# Side-chain replacements in a minibinder against YbeY

A tryptophan stands out in the site studied here, on a strand of the endoribonuclease YbeY from Rhodobacterales. It shares the surface with aliphatic side chains, acidic residues and a loop containing proline and threonine. The binder is a 66-residue miniprotein that meets this surface mainly through a helix.

Target sequence: MPELVDLVIEDPRWNKTALPALAEQAAELALRHAGIATRDVEIALLACDDARIATLNSAFRGKDNATNVLSWPALDLFPDRPGGAPVRAIPDDPTGAVALGDIAIAFETVMAEAESAGIPADHHILHLILHACLHLLGYDHQIDTDAEIMENLEVRALASAGIGSPY

Starting binder sequence: MERRRFRIVYRYERGGRRGVATFDLELAPDEDWRLQFELRRLSRRADILSVRETEDSVEIEFEPRQ

Structure prediction before any mutation:
């Protein structure tokens, strides 16, 4: 069993979801479609509520929709220029698995979004964690060219899991 | 000065050679969850040898399991 994601559930409502399996699947899809062999990496995931994620985002709030999921990359893999490819020289870690970073996901907002969009909660959860994992891997969507690259990756990854485009 | 400094000293052995890796973190009080994740990650292959706390810093030393 691959153990890419270290998951802590702070809000017990997450226990009624398939979050542990979805998180592992999302991380694997992100690594595979970003061209990184799975092994010796680890992602931290905090499954919380809206109130918790709002307090976590206070210092780094720069986007209107950042309340469903947040990510903190541990590595600077972002390209030097718009439209460039992320850096792929992930360093060796003598401690074992390289920490890629941390993700927090908020229950109420995520579930409300899935309901409003009329899509299965599992599909929305998988997509959001995949999205956050790609951020940890140096993808961004602040500008149109970067956004297109990242969204095409997400669509391809979700399609490989039998899930239609969220775009 | 709300942020606390954490220094992790990670002792390891690879191919019969010994080495030391040092990681520095500066965390706000509400960022303790990030430290807990890091401690769990490092504890997979090592044990905490010591914890030294001063007024505004904490040093955590790891030693690899035999």
């Amino acid at each position: 069993m691959p153990e890419l994601v270290d998951l802590v559930i702070e809000d017990p409502r997450w226990n009624k979801t398939a979050l542990p399996a979805l998180a592992e699947q999302a991380a694997e899809l992100a690594l595979r479609h970003a061209g990184i062999a799975t092994r010796d990496v680890e992602i931290a995931l905090l499954a919380c509520d809206d109130a918790r994620i709002a307090t976590l985002n206070s210092a780094f709030r720069g986007k209107d929709n950042a309340t469903n999921v947040l990510s903190w990359p541990a590595l600077d893999l972002f390209p030097d220029r718009p439209g460039g490819a992320p850096v792929r020289a992930i360093p060796d870690d003598p401690t074992g698995a390289v920490a890629l970073g941390d993700i927090a996901i908020a229950f109420e907002t995520v579930m409300a979004e899935a309901e409003s969009a009329g899509i299965p909660a599992d599909h929305h959860i998988l997509h959001l964690i995949l999205h956050a994992c790609l951020h940890l891997l140096g993808y961004d969507h602040q500008i149109d060219t970067d956004a297109e690259i990242m969204e095409n990756l997400e669509v391809r990854a979700l399609a490989s899991a039998g899930i239609g485009s969220p775009y | 000065m709300e942020r606390r400094r954490f220094r992790i000293v990670y002792r390891y052995e690879r191919g019969g050679r010994r080495g030391v890796a040092t990681f520095d973190l500066e965390l706000a009080p509400d960022e303790d969850w990030r430290l807990q994740f890091e401690l769990r990650r490092l504890s997979r292959r090592a044990d905490i040898l010591s914890v030294r706390e001063t007024e505004d810093s904490v040093e955590i030393e790891f030693e690899p399991r035999q």

All structures and outcomes below are predictions from a structural model, plausible but never checked by experiment. Each trial is made on, and compared with, the best design so far, called the baseline.

## Trial 1: R34Y

Arg34, on the binder's helix, lies against the target's Trp72 and forms a salt bridge with its Asp102. With tyrosine here, predicted affinity is much lower, and the starting design remains the baseline. The variant cannot be placed reliably on the target. Tyrosine could stack on a tryptophan but has no positive charge to offer an aspartate, which may explain the loss.

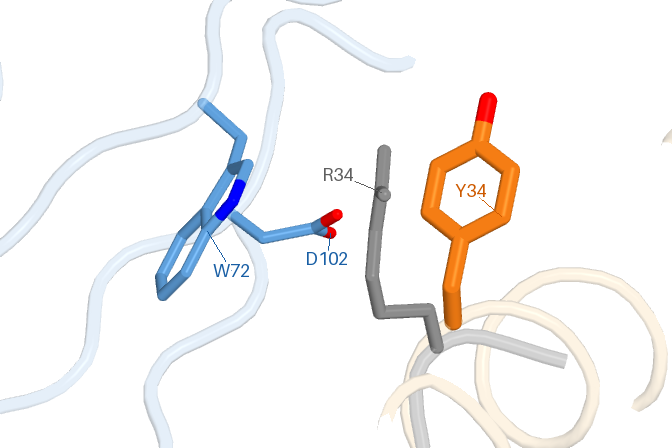
R34Y near target Trp72 and Asp102, overlaid on the earlier pose, with the old side chain gray, the new one orange and target residues blue. Each close-up shows one of several predicted models, with close polar atoms joined by dashes; the text counts only contacts that most of the models share.

## Trial 2: E26D+A28P+R40E

In the binder, strand residue Glu26 and loop residue Ala28 make no lasting target contact, while helix residue Arg40 pairs with target Asp6. Predicted binding is greatly reduced, and the set is dropped. No dependable bound arrangement emerges. Placing a glutamate opposite Asp6 is the most obvious suspect, although the other replacements may contribute.

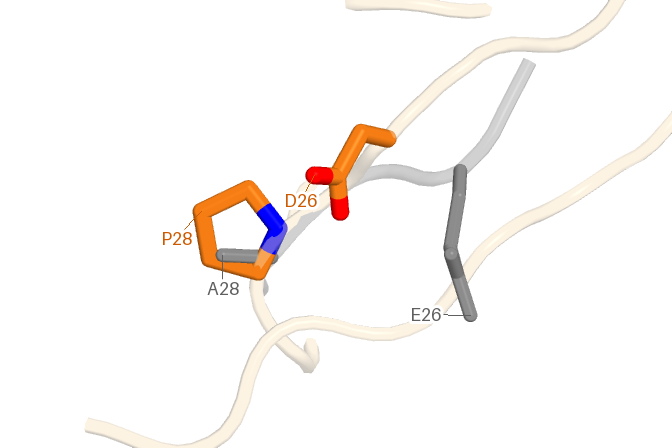
E26D and A28P overlaid on the earlier pose, with no target residue near enough to draw.

## Trial 3: F23N+R40Y+R41K

Binder Phe23, on the second strand, touches target Thr95, and binder Arg40 pairs with target Asp6. Next along the helix, Arg41 rests against the target's Glu42 and Ala99, forms a salt bridge with Asp93, and hydrogen-bonds to Thr95 and the Ala97 backbone.

The combination is expected to reduce affinity sharply, so the baseline stays. The model finds no convincing placement. Tyrosine gives up the charge facing Asp6, and lysine cannot reproduce arginine's spread of hydrogen bonds, but the trial does not separate these effects from the loss of the Phe23 ring.

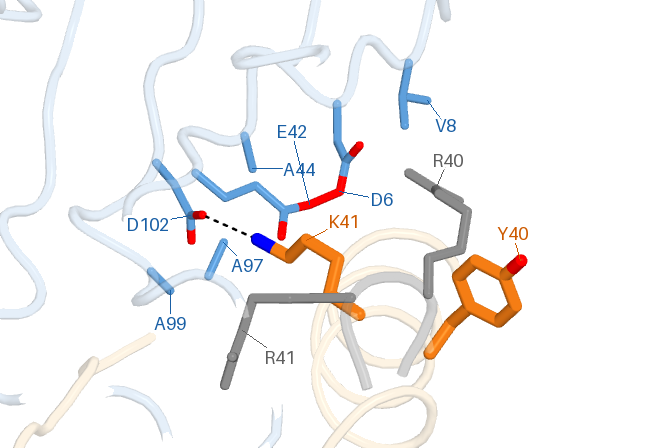
R41K and R40Y with target Asp6, Val8, Glu42, Ala44, Ala97, Ala99 and Asp102.

## Trial 4: W33F+L42V

On the binder's helix, Trp33 contacts target Leu46, Leu56, Trp72 and Asp102, and Leu42 touches target Thr95. Predicted binding is improved, and this variant becomes the baseline.

Phe33 keeps the hydrophobic partners and no longer touches Asp102, while Val42 still meets Thr95. Elsewhere, binder Asp30 gains a hydrogen bond from its backbone to target Arg52 and a contact with target Thr55. The smaller side chains may let the binder settle more comfortably, though neither can be credited alone.

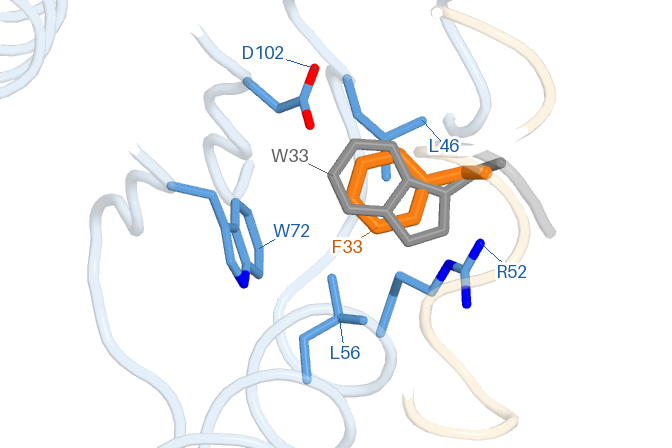
W33F with target Leu46, Arg52, Leu56, Trp72 and Asp102.

## Trial 5: R14M

Arg14, on the binder's first strand, only grazes target Asp92 and Pro94. With methionine, predicted binding is essentially unchanged, and the baseline keeps arginine. Met14 has no persistent target contact, which suggests that those glancing interactions contribute little.

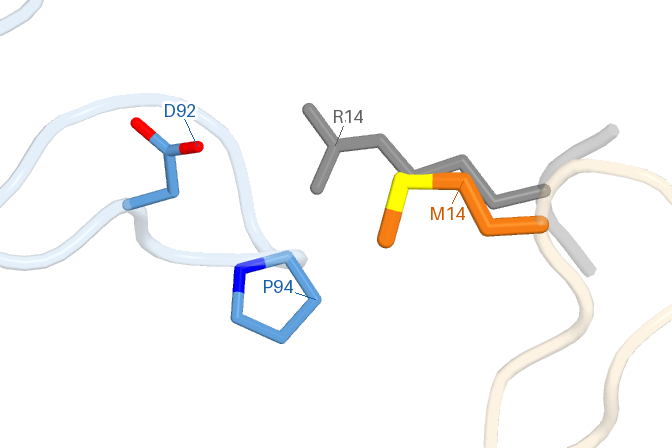
R14M with target Asp92 and Pro94.

## Trial 6: R14K

The same binder arginine, at the fringe of target Asp92 and Pro94, now becomes lysine. Predicted affinity is higher, and Lys14 is carried forward. Like methionine, lysine makes no lasting contact with the target, so the contacts do not explain why it fares better.

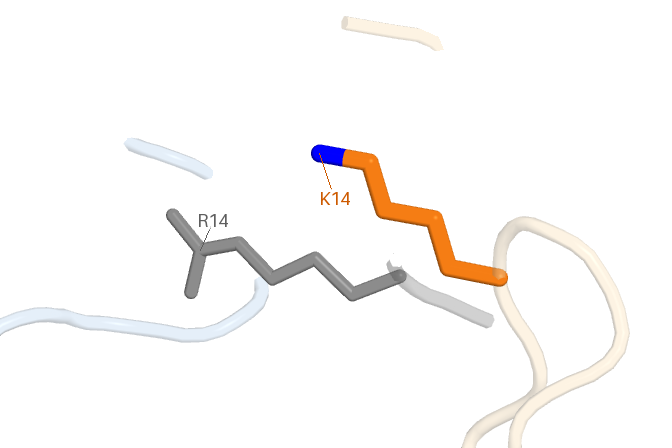
R14K, with the old binder overlaid on the new pose and no target residue close enough to show.

## Trial 7: D24E

Binder Asp24 sits on the second strand without a regular partner on the target. Lengthening it to glutamate is expected to reduce affinity, and the aspartate stays. Glu24 also lacks a partner, leaving no visible cause at the interface.

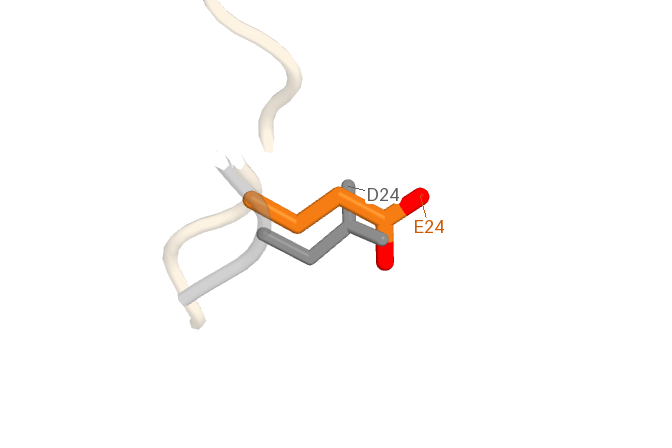
D24E, with no target residue within drawing range.

## Trial 8: R41Y

This replacement changes only binder Arg41, which bonds to Asp93, Thr95 and the Ala97 backbone in the target's loop. Predicted affinity is far lower, and the baseline is retained. The model cannot settle on a bound position. A neutral, rigid ring probably cannot supply the combination of charge and hydrogen-bond donors that this loop accepts.

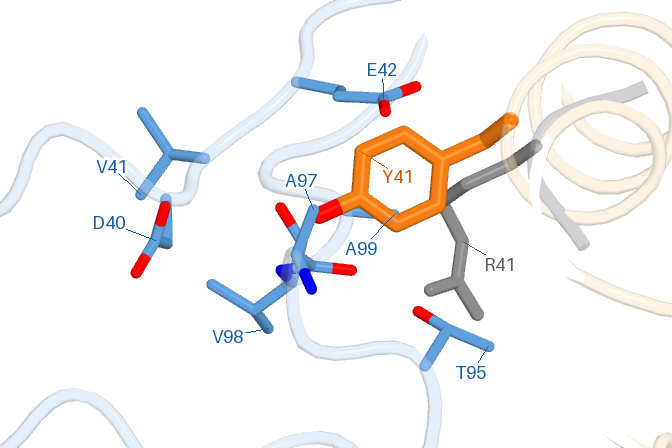
R41Y overlaid on the earlier pose, with target Asp40, Val41, Glu42, Thr95, Ala97, Val98 and Ala99.

## Trial 9: R44E+R45H+Q66H

On the binder's helix, Arg44 forms salt bridges with target Asp6 and Glu42. Its neighbor Arg45 also pairs with Glu42 and lies against target Thr95 and Ala97. The binder's terminal Gln66 has no steady partner.

Together the replacements greatly reduce predicted binding and are discarded. Glu44 now puts a negative charge close to Glu42, His45 retains only Thr95, and His66 remains unengaged. Trading attraction for repulsion at this acidic patch is a likely cause.

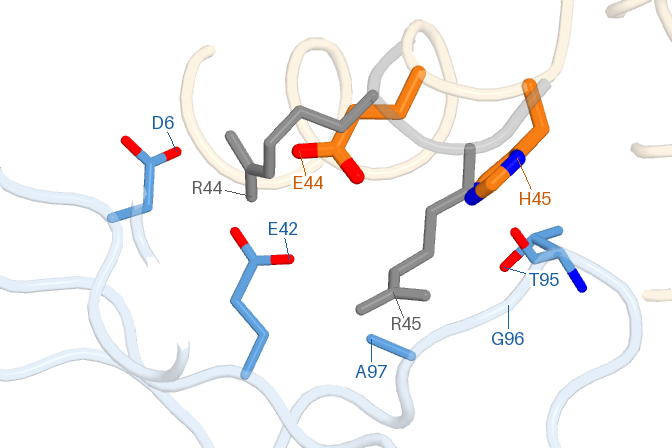
R45H and R44E with target Asp6, Glu42, Thr95, Gly96 and Ala97.

## Trial 10: R45H

Here binder Arg45, which contacts target Glu42, Thr95 and Ala97, is replaced alone. Predicted affinity is lower, so arginine stays. Histidine, shorter and mostly neutral, loses the salt bridge and merely brushes Thr95. The drop is smaller than in trial 9, suggesting an added cost from R44E there, although Q66H is not ruled out.

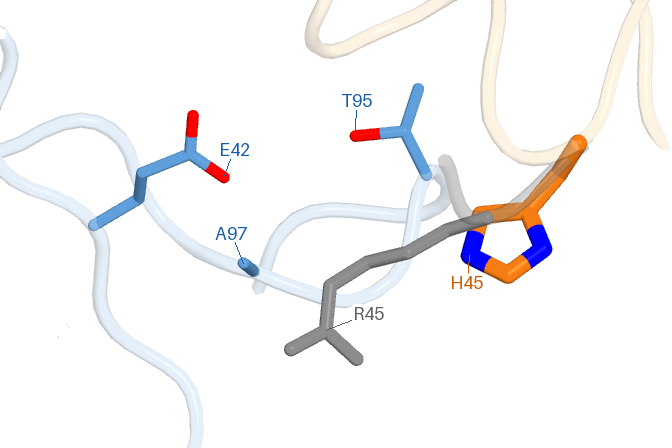
R45H with target Glu42, Thr95 and Ala97.

## Trial 11: F37L

Phe37 projects from the binder's helix onto the target's strands, covering Asp6, Val8, Ala44, Leu45 and Leu46. Leucine is expected to reduce affinity severely and is not adopted. No trustworthy complex is obtained. Hydrophobicity alone seems insufficient, perhaps because this patch needs the reach and flat face of a ring.

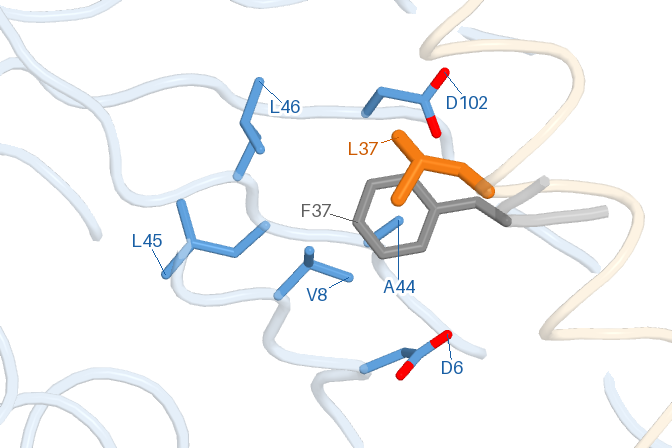
F37L with target Asp6, Val8, Ala44, Leu45, Leu46 and Asp102.

## Trial 12: R5P

Arg5, early in the binder's first strand, has no sustained contact with the target. Proline improves predicted binding and joins the baseline. It makes no steady contact either, so the interface offers no explanation. Proline restricts the backbone and might favor a useful local shape, but that is conjecture.

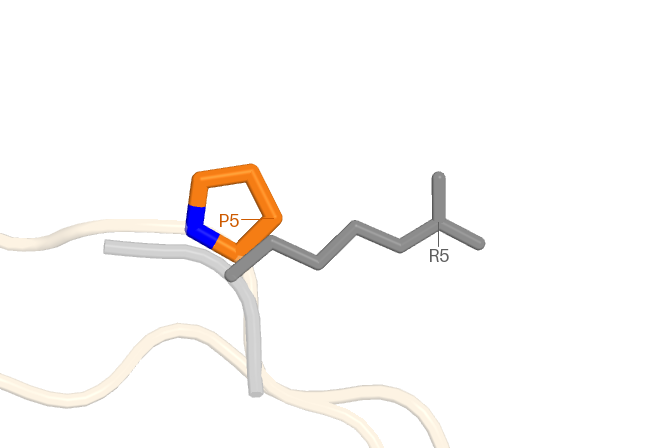
R5P, with no target residue close enough to appear.

## Trial 13: A28Q+E31M+R34G

In the binder loop before the helix, Ala28 grazes target Ala59, while Glu31 touches and hydrogen-bonds to target Trp72. Binder Arg34 lies against Trp72 and pairs with target Asp102. Predicted affinity is much lower with these replacements, and none is kept.

Gln28 only brushes target Phe60, Met31 has no steady partner, and Gly34 hardly reaches Asp102. The binder shifts, separating its Arg3 from target Ala59, its Phe23 from target Ala74, and its Asp30 backbone from target Arg52. Stripping away interactions around Trp72 and Asp102 plausibly unseats it, though the blame cannot be assigned to one replacement.

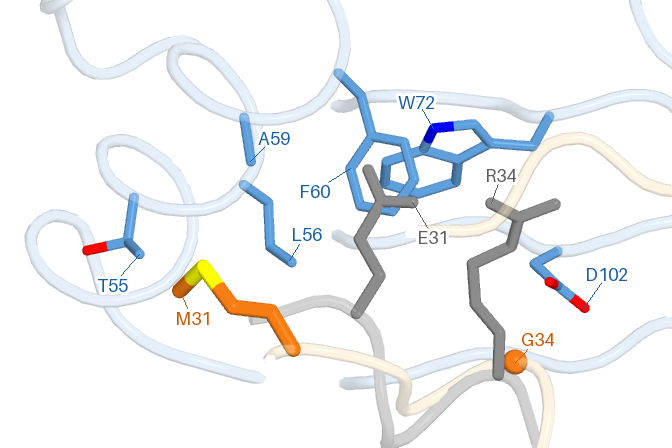
E31M and R34G with target Thr55, Leu56, Ala59, Phe60, Trp72 and Asp102.

## Trial 14: R41Q

Glutamine replaces binder Arg41, the partner of the target's Asp93, Thr95 and Ala97 backbone. Predicted binding is strongly reduced, leaving the baseline as it is. The variant has no reliable docked position. Glutamine can donate hydrogen bonds but is shorter and uncharged. Taken with the tyrosine and lysine variants, this suggests that the loop needs arginine's reach, charge and bonding geometry together.

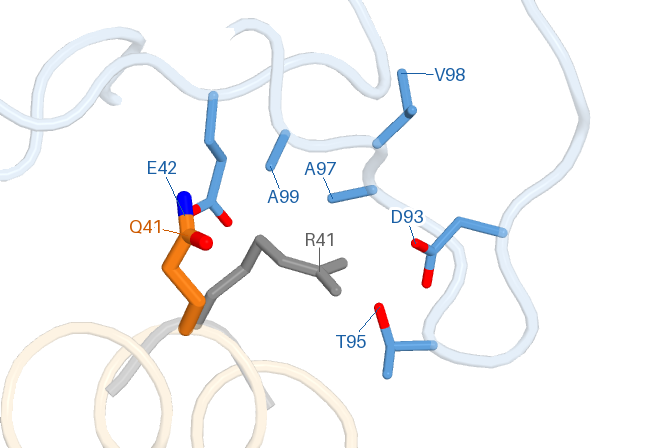
R41Q overlaid on the earlier pose, with target Glu42, Asp93, Thr95, Ala97, Val98 and Ala99.

## Trial 15: F62R

Phe62, on the binder's fourth strand, rests on target Pro94 and Thr95. With arginine, predicted affinity is lower, and phenylalanine is retained.

In a shifted pose, Arg62 hydrogen-bonds to the target's Pro73 backbone and touches its Leu75 and Asp76. Binder Tyr10 gains target Thr95, and binder Phe23 moves from target Ala74 to Ala99. The binder's Arg3 and Asp30 lose target Ala59 and Thr55, respectively, and its Glu38 approaches the like-charged target Asp102. The new contacts apparently fail to make up for these costs and the loss of the ring against Pro94.

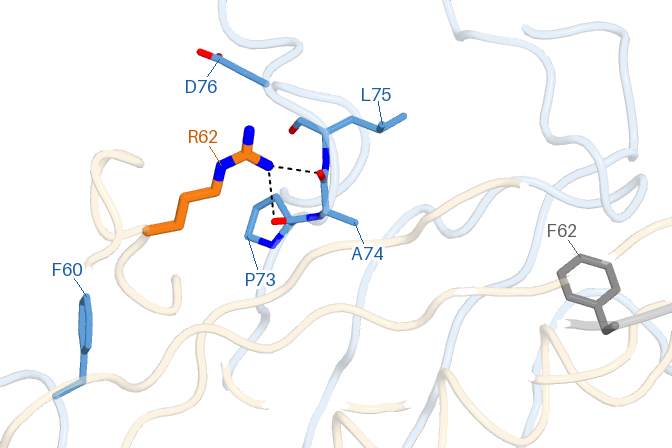
F62R, with the old binder overlaid on the new pose, beside target Phe60, Pro73, Ala74, Leu75 and Asp76.

## Trial 16: F37M

Binder Phe37, spread across target Asp6, Val8, Ala44, Leu45 and Leu46, becomes methionine. Predicted binding falls steeply, and the baseline stands. Met37 still reaches Asp6, Val8 and Ala44 but misses the leucines. As with F37L, a nonaromatic side chain appears unable to cover the patch as the ring does.

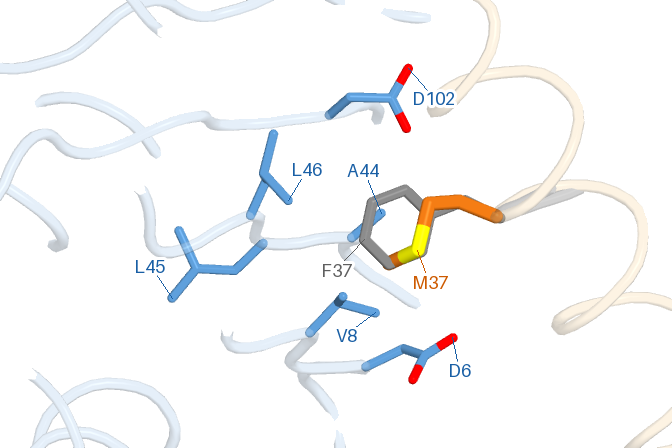
F37M with target Asp6, Val8, Ala44, Leu45, Leu46 and Asp102.

## Trial 17: R3H+R34M

Arg3, near the binder's amino terminus, touches target Ala59, and binder Arg34 engages target Trp72 and Asp102. The pair of replacements is expected to reduce affinity greatly and is set aside.

Met34 contacts target Phe60, Trp72 and Asp102 without a salt bridge, while His3 skims target Arg61, Ser71, Trp72 and Pro73. The binder moves, bringing its Glu26 to Phe60 and its Phe33 to Asp102, but losing contacts with target Arg52, Thr55 and Ala74. Every variant lacking Arg34 fares much worse, which points to the salt bridge, although R3H may contribute here.

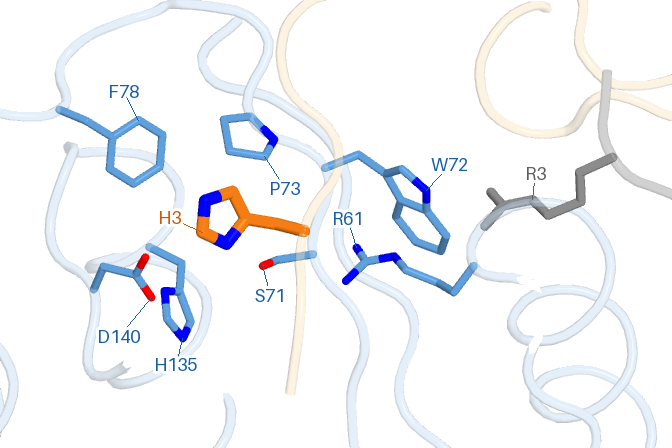
R3H, with the old binder overlaid on the new pose, near target Arg61, Ser71, Trp72, Pro73, Phe78, His135 and Asp140.

## Trial 18: F23R+D30V+E53L

Binder Phe23 lies against target Ala74. Asp30, in the binder's loop, touches target Thr55 and hydrogen-bonds through its backbone to target Arg52. Glu53, on the binder's third strand, has no stable target contact. The combination is expected to enhance affinity and becomes the baseline.

Arg23 and Val30 keep their predecessors' contacts, and Leu53 gains none. A backbone hydrogen bond can survive a change of side chain, and valine may suit the methyl group of Thr55. Still, the unchanged contacts do not explain the gain or show which replacement supplies it.

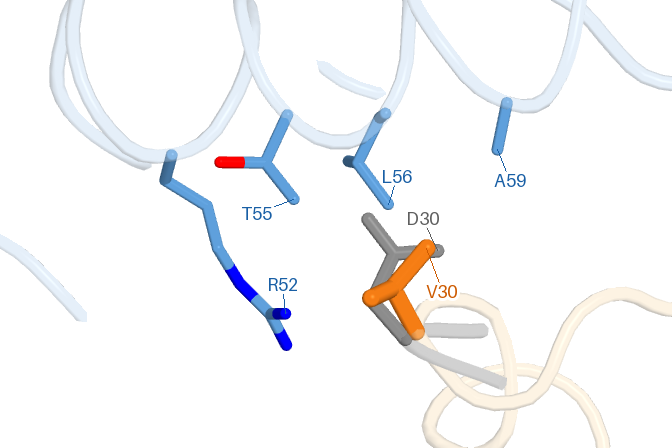
D30V with target Arg52, Thr55, Leu56 and Ala59.

## The resulting design

The best design overall is that of trial 18, carrying R5P+R14K+F23R+D30V+W33F+L42V+E53L. Its predicted affinity is much higher than that of the starting design, and its interface is modelled with confidence.

Final binder sequence: MERRPFRIVYRYEKGGRRGVATRDLELAPVEDFRLQFELRRVSRRADILSVRLTEDSVEIEFEPRQ

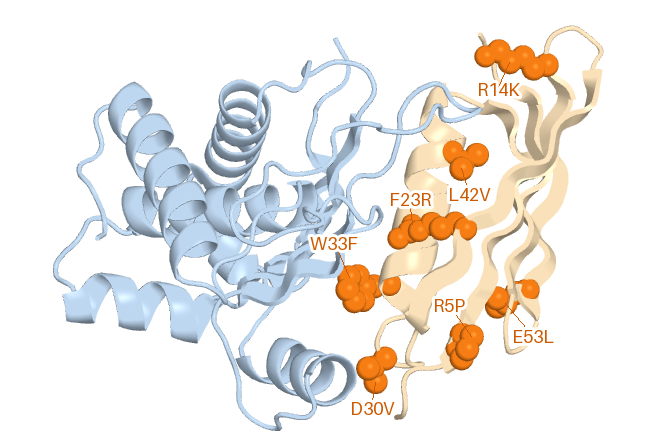
The whole final complex, with the target pale blue, the binder pale orange and side chains that differ from the start as orange spheres.

## What this target wants from a binder

The predictions favor a helix that combines aromatic rings with arginines. Binder Phe37 covers the target's strands around Val8 and Ala44 to Leu46, where neither leucine nor methionine substitutes. Binder Phe33 fits against target Leu46, Leu56 and Trp72, and together with Val42 it is favored over the larger starting pair.

The arginines answer the target's acidic residues. The clearest cases are binder Arg34, at target Trp72 and Asp102, and binder Arg41, at the target's Asp93 loop. Binder Arg40 and Arg44 pair with target Asp6, and Arg44 also with Glu42, though they are changed only in combinations. Binder Arg45 is preferred to histidine and, in the final model, lies against target Thr95 and Ala97.

At the edges, the predictions favor binder Phe62 over arginine against target Pro94 and Thr95, and they accommodate new side chains at binder positions 23 and 30. Pro5 and Lys14 in the binder improve predicted binding without steady target contacts. The changes to avoid are removing the helix's interface arginines, placing acidic side chains opposite target Asp6 or Glu42, and giving up the ring at binder position 37.